# Shaping a minibinder against a bacterial response regulatory domain

The starting design is a helical minibinder of 72 residues that sits against a mostly helical face of its target, a bacterial response regulatory domain-containing protein. All structures and binding effects here are computed, not measured, and may be mistaken.

Target sequence: MPDQKPIKILLMEDETMLSSMYQTKFKNEGLVVATAPDGEAGLAKAKAEQFDIVLVDIIMPKLDGFAALKELRSLEQYKTTPIILLTNLGQEEDIKKGQSLGATDYLVKANFTPSQVAAKIKEILSQSKK

Starting design: MTKLEKAYVNAAKKVMRENKGLNKTEEGRNVVIERVDEVLAKKGASPETFAAIVLKEENRDFVFAEMRRIAQ

Co-folded model of the target and the binder:
Amino acid sequence: MPDQKPIKILLMEDETMLSSMYQTKFKNEGLVVATAPDGEAGLAKAKAEQFDIVLVDIIMPKLDGFAALKELRSLEQYKTTPIILLTNLGQEEDIKKGQSLGATDYLVKANFTPSQVAAKIKEILSQSKK
Amino acid sequence: MTKLEKAYVNAAKKVMRENKGLNKTEEGRNVVIERVDEVLAKKGASPETFAAIVLKEENRDFVFAEMRRIAQ
Repeated sequence: MPDQKPIKILLMEDETMLSSMYQTKFKNEGLVVATAPDGEAGLAKAKAEQFDIVLVDIIMPKLDGFAALKELRSLEQYKTTPIILLTNLGQEEDIKKGQSLGATDYLVKANFTPSQVAAKIKEILSQSKK
Repeated sequence: MTKLEKAYVNAAKKVMRENKGLNKTEEGRNVVIERVDEVLAKKGASPETFAAIVLKEENRDFVFAEMRRIAQ
């Protein structure tokens, strides 16, 4: 098997203990994760380096997740990179909005454990490798 | 919360209080979460039981507010 770089994840999540729950599980799954507490910090990190996948909460200070998603998709760097909205908003209109802005998937936090989110990340990235 | 869920949350709060110095950095917070999961596993919890409790909509705001208070 050729050399495989670790999967690099950017997680935009403003609740620090929740961010730590995701980080702990992702690390145990061999994933490298960088975090940002809001959309502005998240966009700055996304521009500074290439991430394999971006997870974005919608409800964040400064720049919300829909705005962050739209900005990411305007960058050549992230036109095809998987971007998952990972959020507590579960109404159909929010899901449709995320899809229309180019989200790869929309996961409602209450419906997915951190292990299930990690599994989804690996599934999405294995499909892009095929 | 159920009586069992309260017991798990109370055990988690105890771990956080005992490890308050670790809550100042991202790495330290991650260690605290690992210790919470270890303590809950010894009490018979399934993996990610704590995450399931805190992610429930009815618990979310209360539990997160409690955790932030302890972390300060």

The binder's four helices gather around target Met17, Leu18 and Met21, with polar contacts bordering this hydrophobic patch. Each trial makes one substitution in the working design, the best so far, and is compared with it.

## 1. Glutamate 48 to threonine

Q: Binder Glu48, in helix 3, hydrogen-bonds to target Thr113 and Ser115. Would a threonine variant be predicted to bind better or worse?

A: Far worse, with no reliable pose. Threonine's neutral hydroxyl is probably a poor replacement for a carboxylate accepting these bonds.

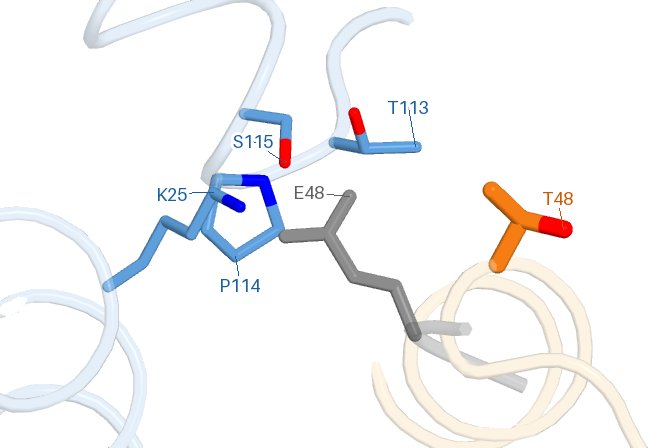
Glutamate 48 (gray) to threonine (orange), overlaid on the earlier pose, with target Lys25, Thr113, Pro114 and Ser115 (blue). Throughout, dashed lines are the polar contacts of just the one model drawn; the text counts only contacts that most of the models share.

## 2. Arginine 68 to tyrosine

Q: Binder Arg68, in helix 4, forms a salt bridge with target Glu15. Does tyrosine raise, lower or preserve predicted binding?

A: It lowers predicted binding and leaves the binder's placement uncertain. The likely cost is the salt bridge, which uncharged tyrosine cannot form.

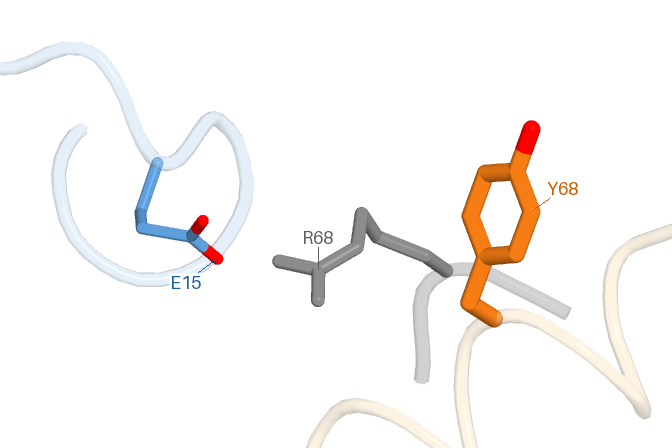
Arginine 68 to tyrosine, beside target Glu15.

## 3. Glutamate 34 to histidine

Q: Binder Glu34, in helix 2, rests against target Thr24. Does a histidine variant gain or lose modelled affinity?

A: It loses a great deal of modelled affinity, and no dependable pose emerges. That modest contact does not explain so large a drop.

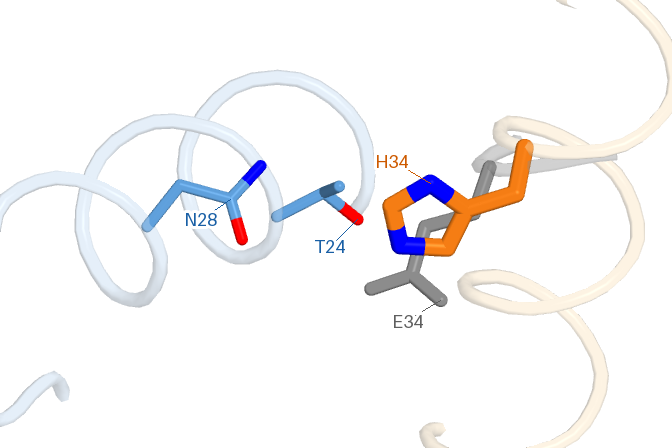
Glutamate 34 to histidine, near target Thr24 and Asn28.

## 4. Asparagine 30 to aspartate

Q: Binder Asn30, in helix 2, hydrogen-bonds to target Ser20 and Gln23. Should we expect better or worse binding with aspartate?

A: The prediction is far worse, with the pose unresolved. Aspartate keeps the shape but adds charge and removes a hydrogen-bond donor, either of which may matter.

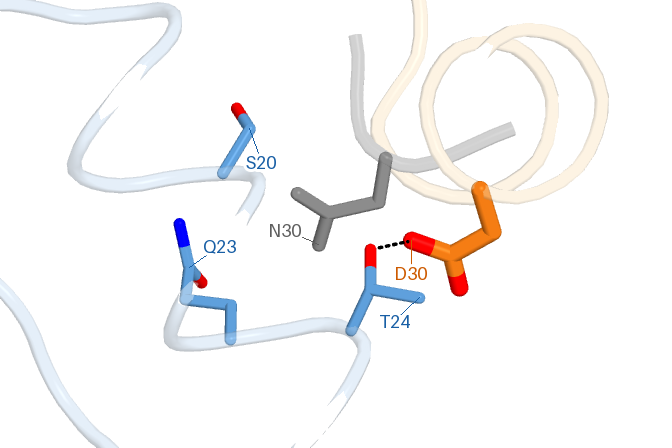
Asparagine 30 to aspartate, with target Ser20, Gln23 and Thr24.

## 5. Alanine 51 to glycine

Q: Binder Ala51, in helix 3, lies against target Pro114. Does glycine raise, lower or preserve computed binding?

A: It lowers computed binding sharply, leaving no trustworthy pose. Removing the methyl group probably opens a gap and loosens the helix.

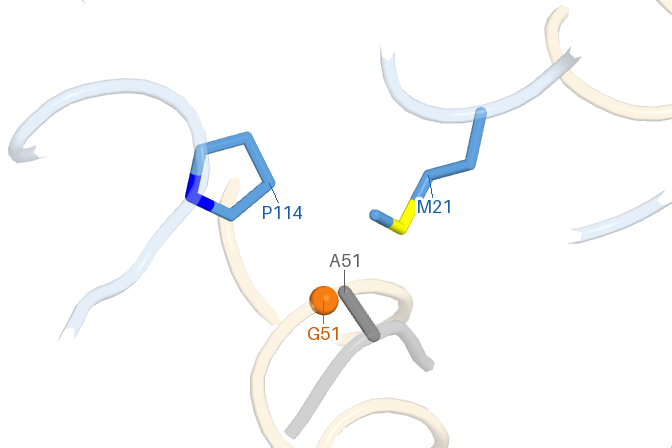
Alanine 51 to glycine, near target Met21 and Pro114.

## 6. Isoleucine 53 to valine

Q: Binder Ile53, in helix 3, makes no lasting contact with the target. Does a valine variant gain or lose predicted affinity?

A: Predicted affinity falls steeply, and the pose is uncertain. Interface contacts do not explain this; isoleucine's extra carbon may support the binder's own fold.

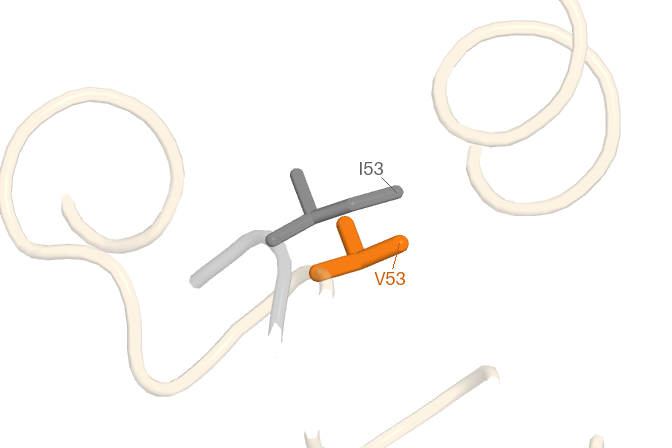
Isoleucine 53 to valine, with no target residue close enough to draw.

## 7. Phenylalanine 50 to valine

Q: Binder Phe50, in helix 3, presses against target Met21. Would valine make modelled binding better or worse?

A: Far worse in the model, with no convincing placement. Valine is probably too small to cover the methionine as an aromatic ring does.

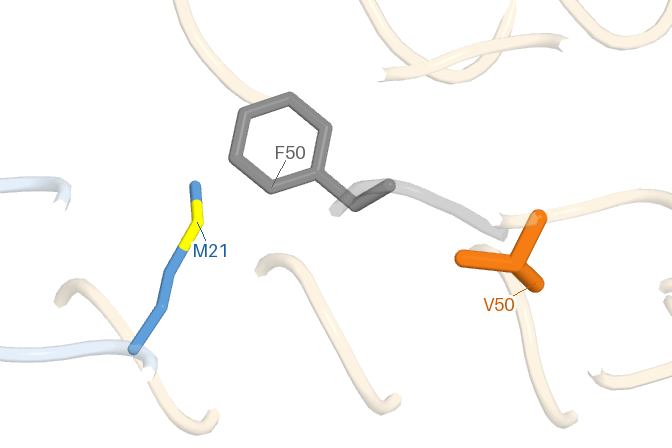
Phenylalanine 50 to valine, overlaid on the earlier pose beside target Met21.

## 8. Glutamate 48 to aspartate

Q: Binder Glu48 hydrogen-bonds to target Thr113 and Ser115, including the latter's backbone. Does aspartate raise, lower or preserve predicted binding?

A: It raises predicted binding and enters the working design. Asp48 bonds to both partners, though no longer to the backbone, while binder Arg29 gains packing against target Thr16 and binder Asn30 against target Ser20. Taken with the threonine result, this suggests that the carboxylate matters and a shorter one seats the binder better.

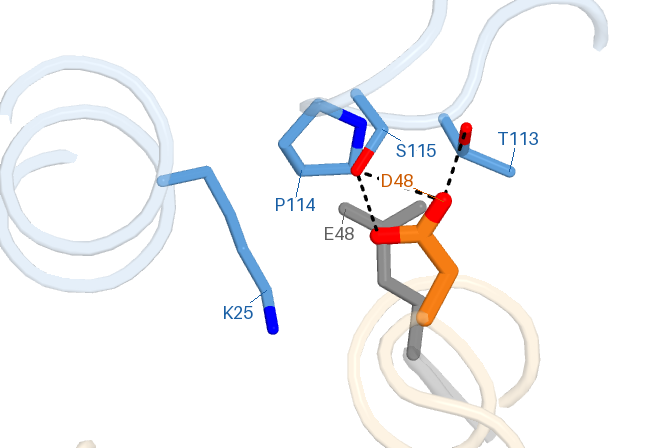
Glutamate 48 to aspartate, with target Lys25, Thr113, Pro114 and Ser115.

## 9. Methionine 67 to valine

Q: Binder Met67, in helix 4, leans on target Met17. Does a valine variant gain or lose computed affinity?

A: Computed affinity drops heavily, and the binder cannot be placed reliably. Valine is short and branches near the backbone, so it may both fall short of the target and suit the helix poorly.

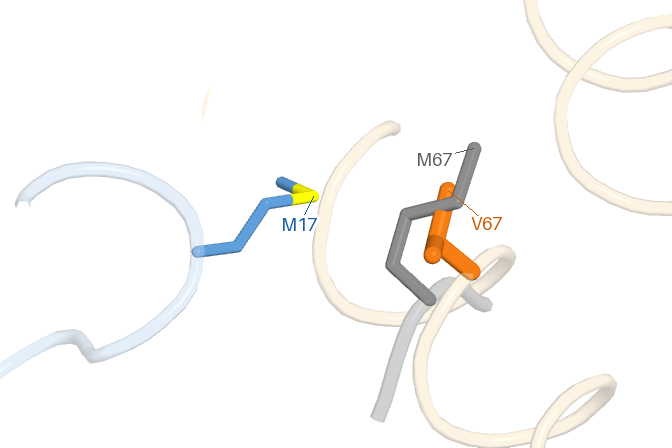
Methionine 67 to valine, overlaid on the earlier pose beside target Met17.

## 10. Proline 47 to isoleucine

Q: Binder Pro47, in helix 3, only grazes target Lys25. Would an isoleucine variant be expected to bind better or worse?

A: It is predicted to bind far better, and the substitution is kept. Ile47 reaches target Met21, probably burying more of the hydrophobic patch. Binder Asp48 regains its bond to the target Ser115 backbone but loses that to Thr113. Binder Asn30 and Glu34 stop packing against target Ser20 and Thr24, respectively.

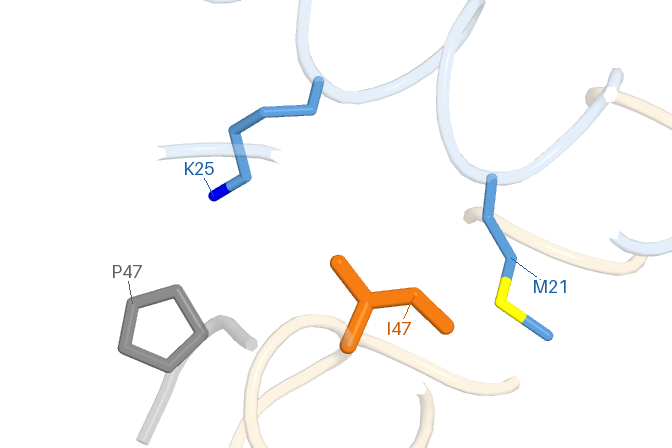
Proline 47 to isoleucine, with the old binder overlaid on the new pose near target Met21 and Lys25.

## 11. Asparagine 30 to aspartate

Q: With Ile47 and Asp48 in the binder, its Asn30 still hydrogen-bonds to target Ser20 and Gln23. Does aspartate here raise, lower or preserve modelled binding?

A: It lowers modelled binding. Asp30 keeps the bond to target Gln23 and gains a salt bridge with target Lys27, but loses the Ser20 bond. Both trials of this substitution suggest that the neutral amide fits better, even when a charge partner is available.

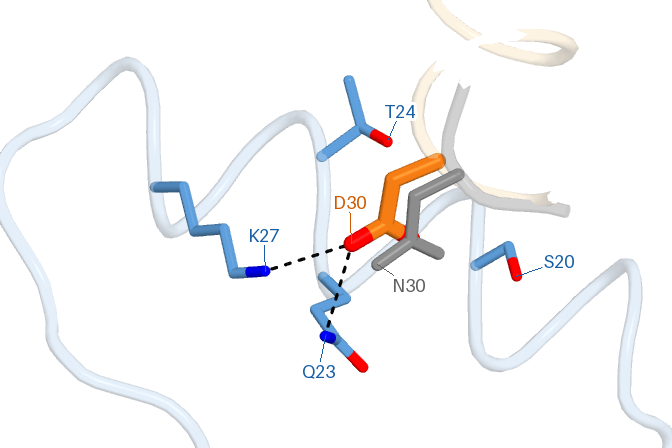
Asparagine 30 to aspartate, with target Ser20, Gln23, Thr24 and Lys27.

## 12. Glutamate 57 to proline

Q: Binder Glu57 sits in a loop, without a consistent target contact. Does a proline variant gain or lose predicted affinity?

A: It gains predicted affinity and becomes the working design. Pro57 just brushes target Ala110, and binder Phe64 loses a contact with target Met17. These changes hardly explain the gain; proline may stiffen the loop between helices 3 and 4.

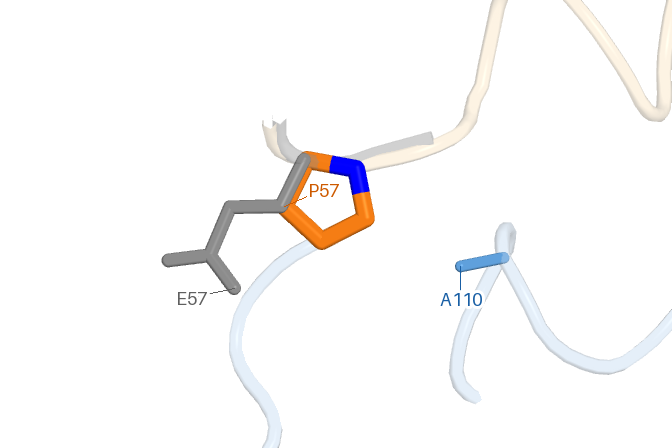
Glutamate 57 to proline, near target Ala110.

## 13. Isoleucine 33 to tryptophan

Q: Binder Ile33, in helix 2, nestles among target Met17, Ser20, Met21 and Thr24. Would tryptophan make computed binding better or worse?

A: Computed binding is worse. Trp33 keeps these contacts except target Thr24, which binder Ile47 picks up. Binder Asn30 loses its bond to target Ser20, and binder Phe64 trades target Glu15 for Met17. The bulky ring probably shifts an already snug interface.

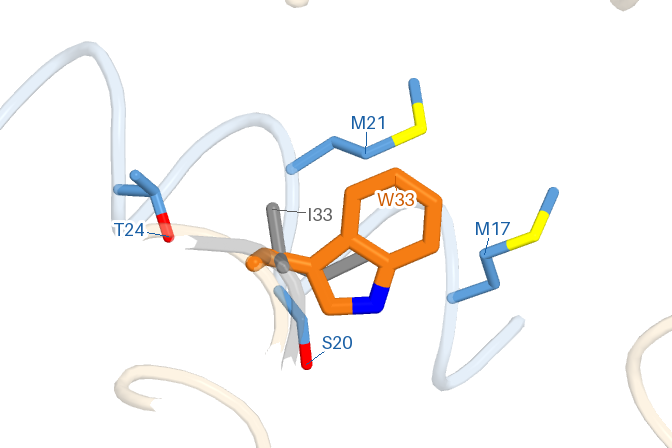
Isoleucine 33 to tryptophan, among target Met17, Ser20, Met21 and Thr24.

## 14. Asparagine 23 to leucine

Q: Binder Asn23, in helix 1, makes only glancing contact with target Met17. Does leucine raise, lower or preserve predicted binding?

A: It raises predicted binding and is carried forward. Leu23 settles against target Met17, which likely prefers a hydrocarbon neighbour to a polar amide. Elsewhere, binder Phe64 gains contact with target Met21, and binder Asp48 loses a salt bridge with target Lys25.

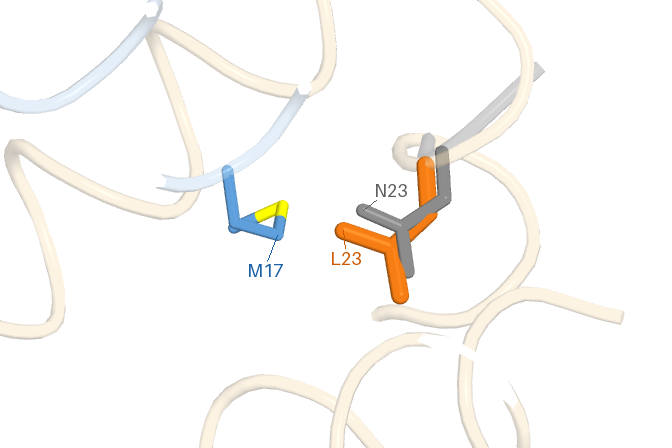
Asparagine 23 to leucine, beside target Met17.

## 15. Methionine 67 to leucine

Q: Binder Met67 still rests on target Met17. Does a leucine variant gain or lose modelled affinity?

A: Neither; modelled affinity is about the same, so methionine stays. Leu67 keeps the contact, presumably because it has the reach and helical preference that valine lacks.

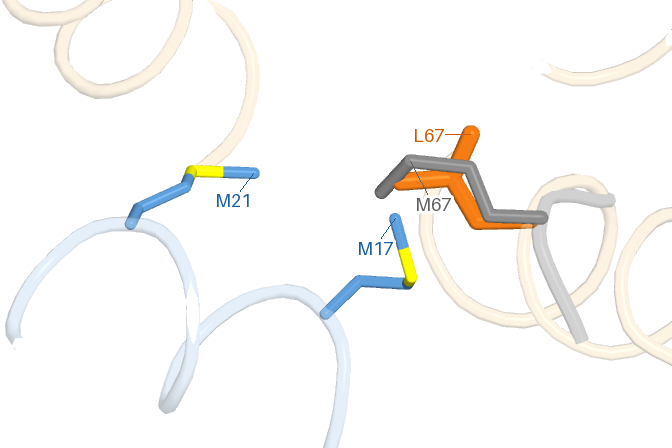
Methionine 67 to leucine, near target Met17 and Met21.

## 16. Phenylalanine 50 to tyrosine

Q: Binder Phe50 lies against target Met21. Would a tyrosine variant be predicted to bind better or worse?

A: Neither; the prediction is similar, and phenylalanine remains. Tyr50 still meets target Met21, which binder Met67 now also touches. Given the valine result, the ring seems to matter, while the hydroxyl adds little.

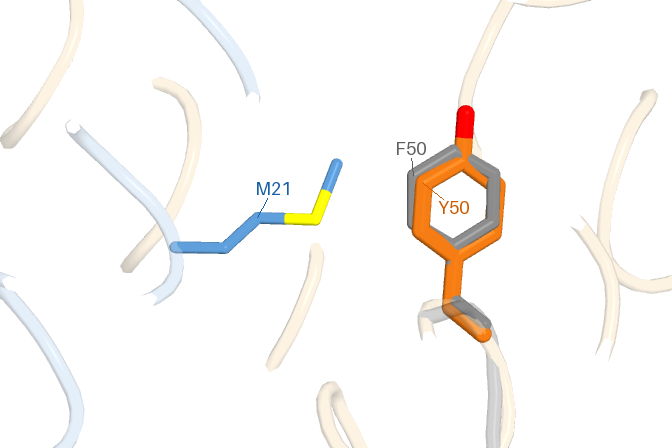
Phenylalanine 50 to tyrosine, beside target Met21.

## 17. Glutamate 26 to glutamine

Q: Binder Glu26, in helix 2, hydrogen-bonds to target Gln23 and Thr35. Does glutamine raise, lower or preserve computed binding?

A: It roughly preserves computed binding, and the working design is unchanged. Gln26 stays against target Gln23 but loses the hydrogen bonds, which may be worth little if water can replace them.

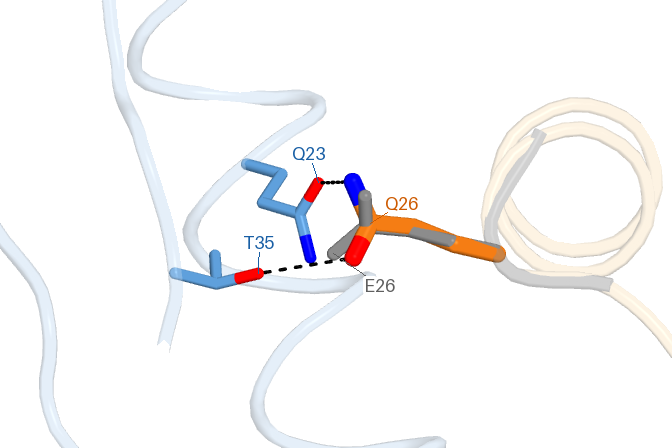
Glutamate 26 to glutamine, with target Gln23 and Thr35.

## What this target wants

The best design overall carries asparagine 23 to leucine, proline 47 to isoleucine, glutamate 48 to aspartate and glutamate 57 to proline. It is predicted to bind far better than the start, with a confidently modelled interface.

Final design: MTKLEKAYVNAAKKVMRENKGLLKTEEGRNVVIERVDEVLAKKGASIDTFAAIVLKPENRDFVFAEMRRIAQ

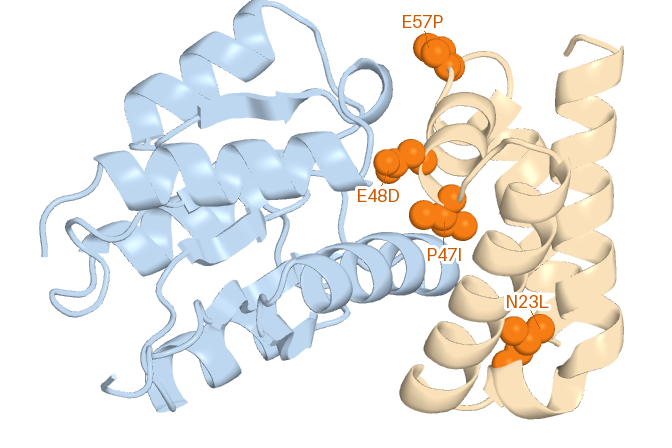
The final complex, with the target pale blue, the binder pale orange and the substituted side chains as orange spheres.

The predictions favor hydrophobic cover for target Met17 and Met21. On the binder, that means leucine at 23, isoleucine at 33 and 47, an aromatic ring at 50, and methionine or leucine at 67. Binder Met16, Leu55 and Phe64 also line the hydrophobic patch, though they are untested.

Around that patch, they favor a binder with a neutral amide at 30 for target Ser20 and Gln23, a short carboxylate at 48 for target Ser115, alanine at 51 against target Pro114, and arginine at 68 for target Glu15. Proline suits binder position 57, and position 26 tolerates glutamine.

They argue against shrinking binder positions 50, 51, 53 or 67 to valine or glycine as tried here, crowding 33 with tryptophan, placing aspartate at 30 or histidine at 34, and giving up the charge at 48 or 68.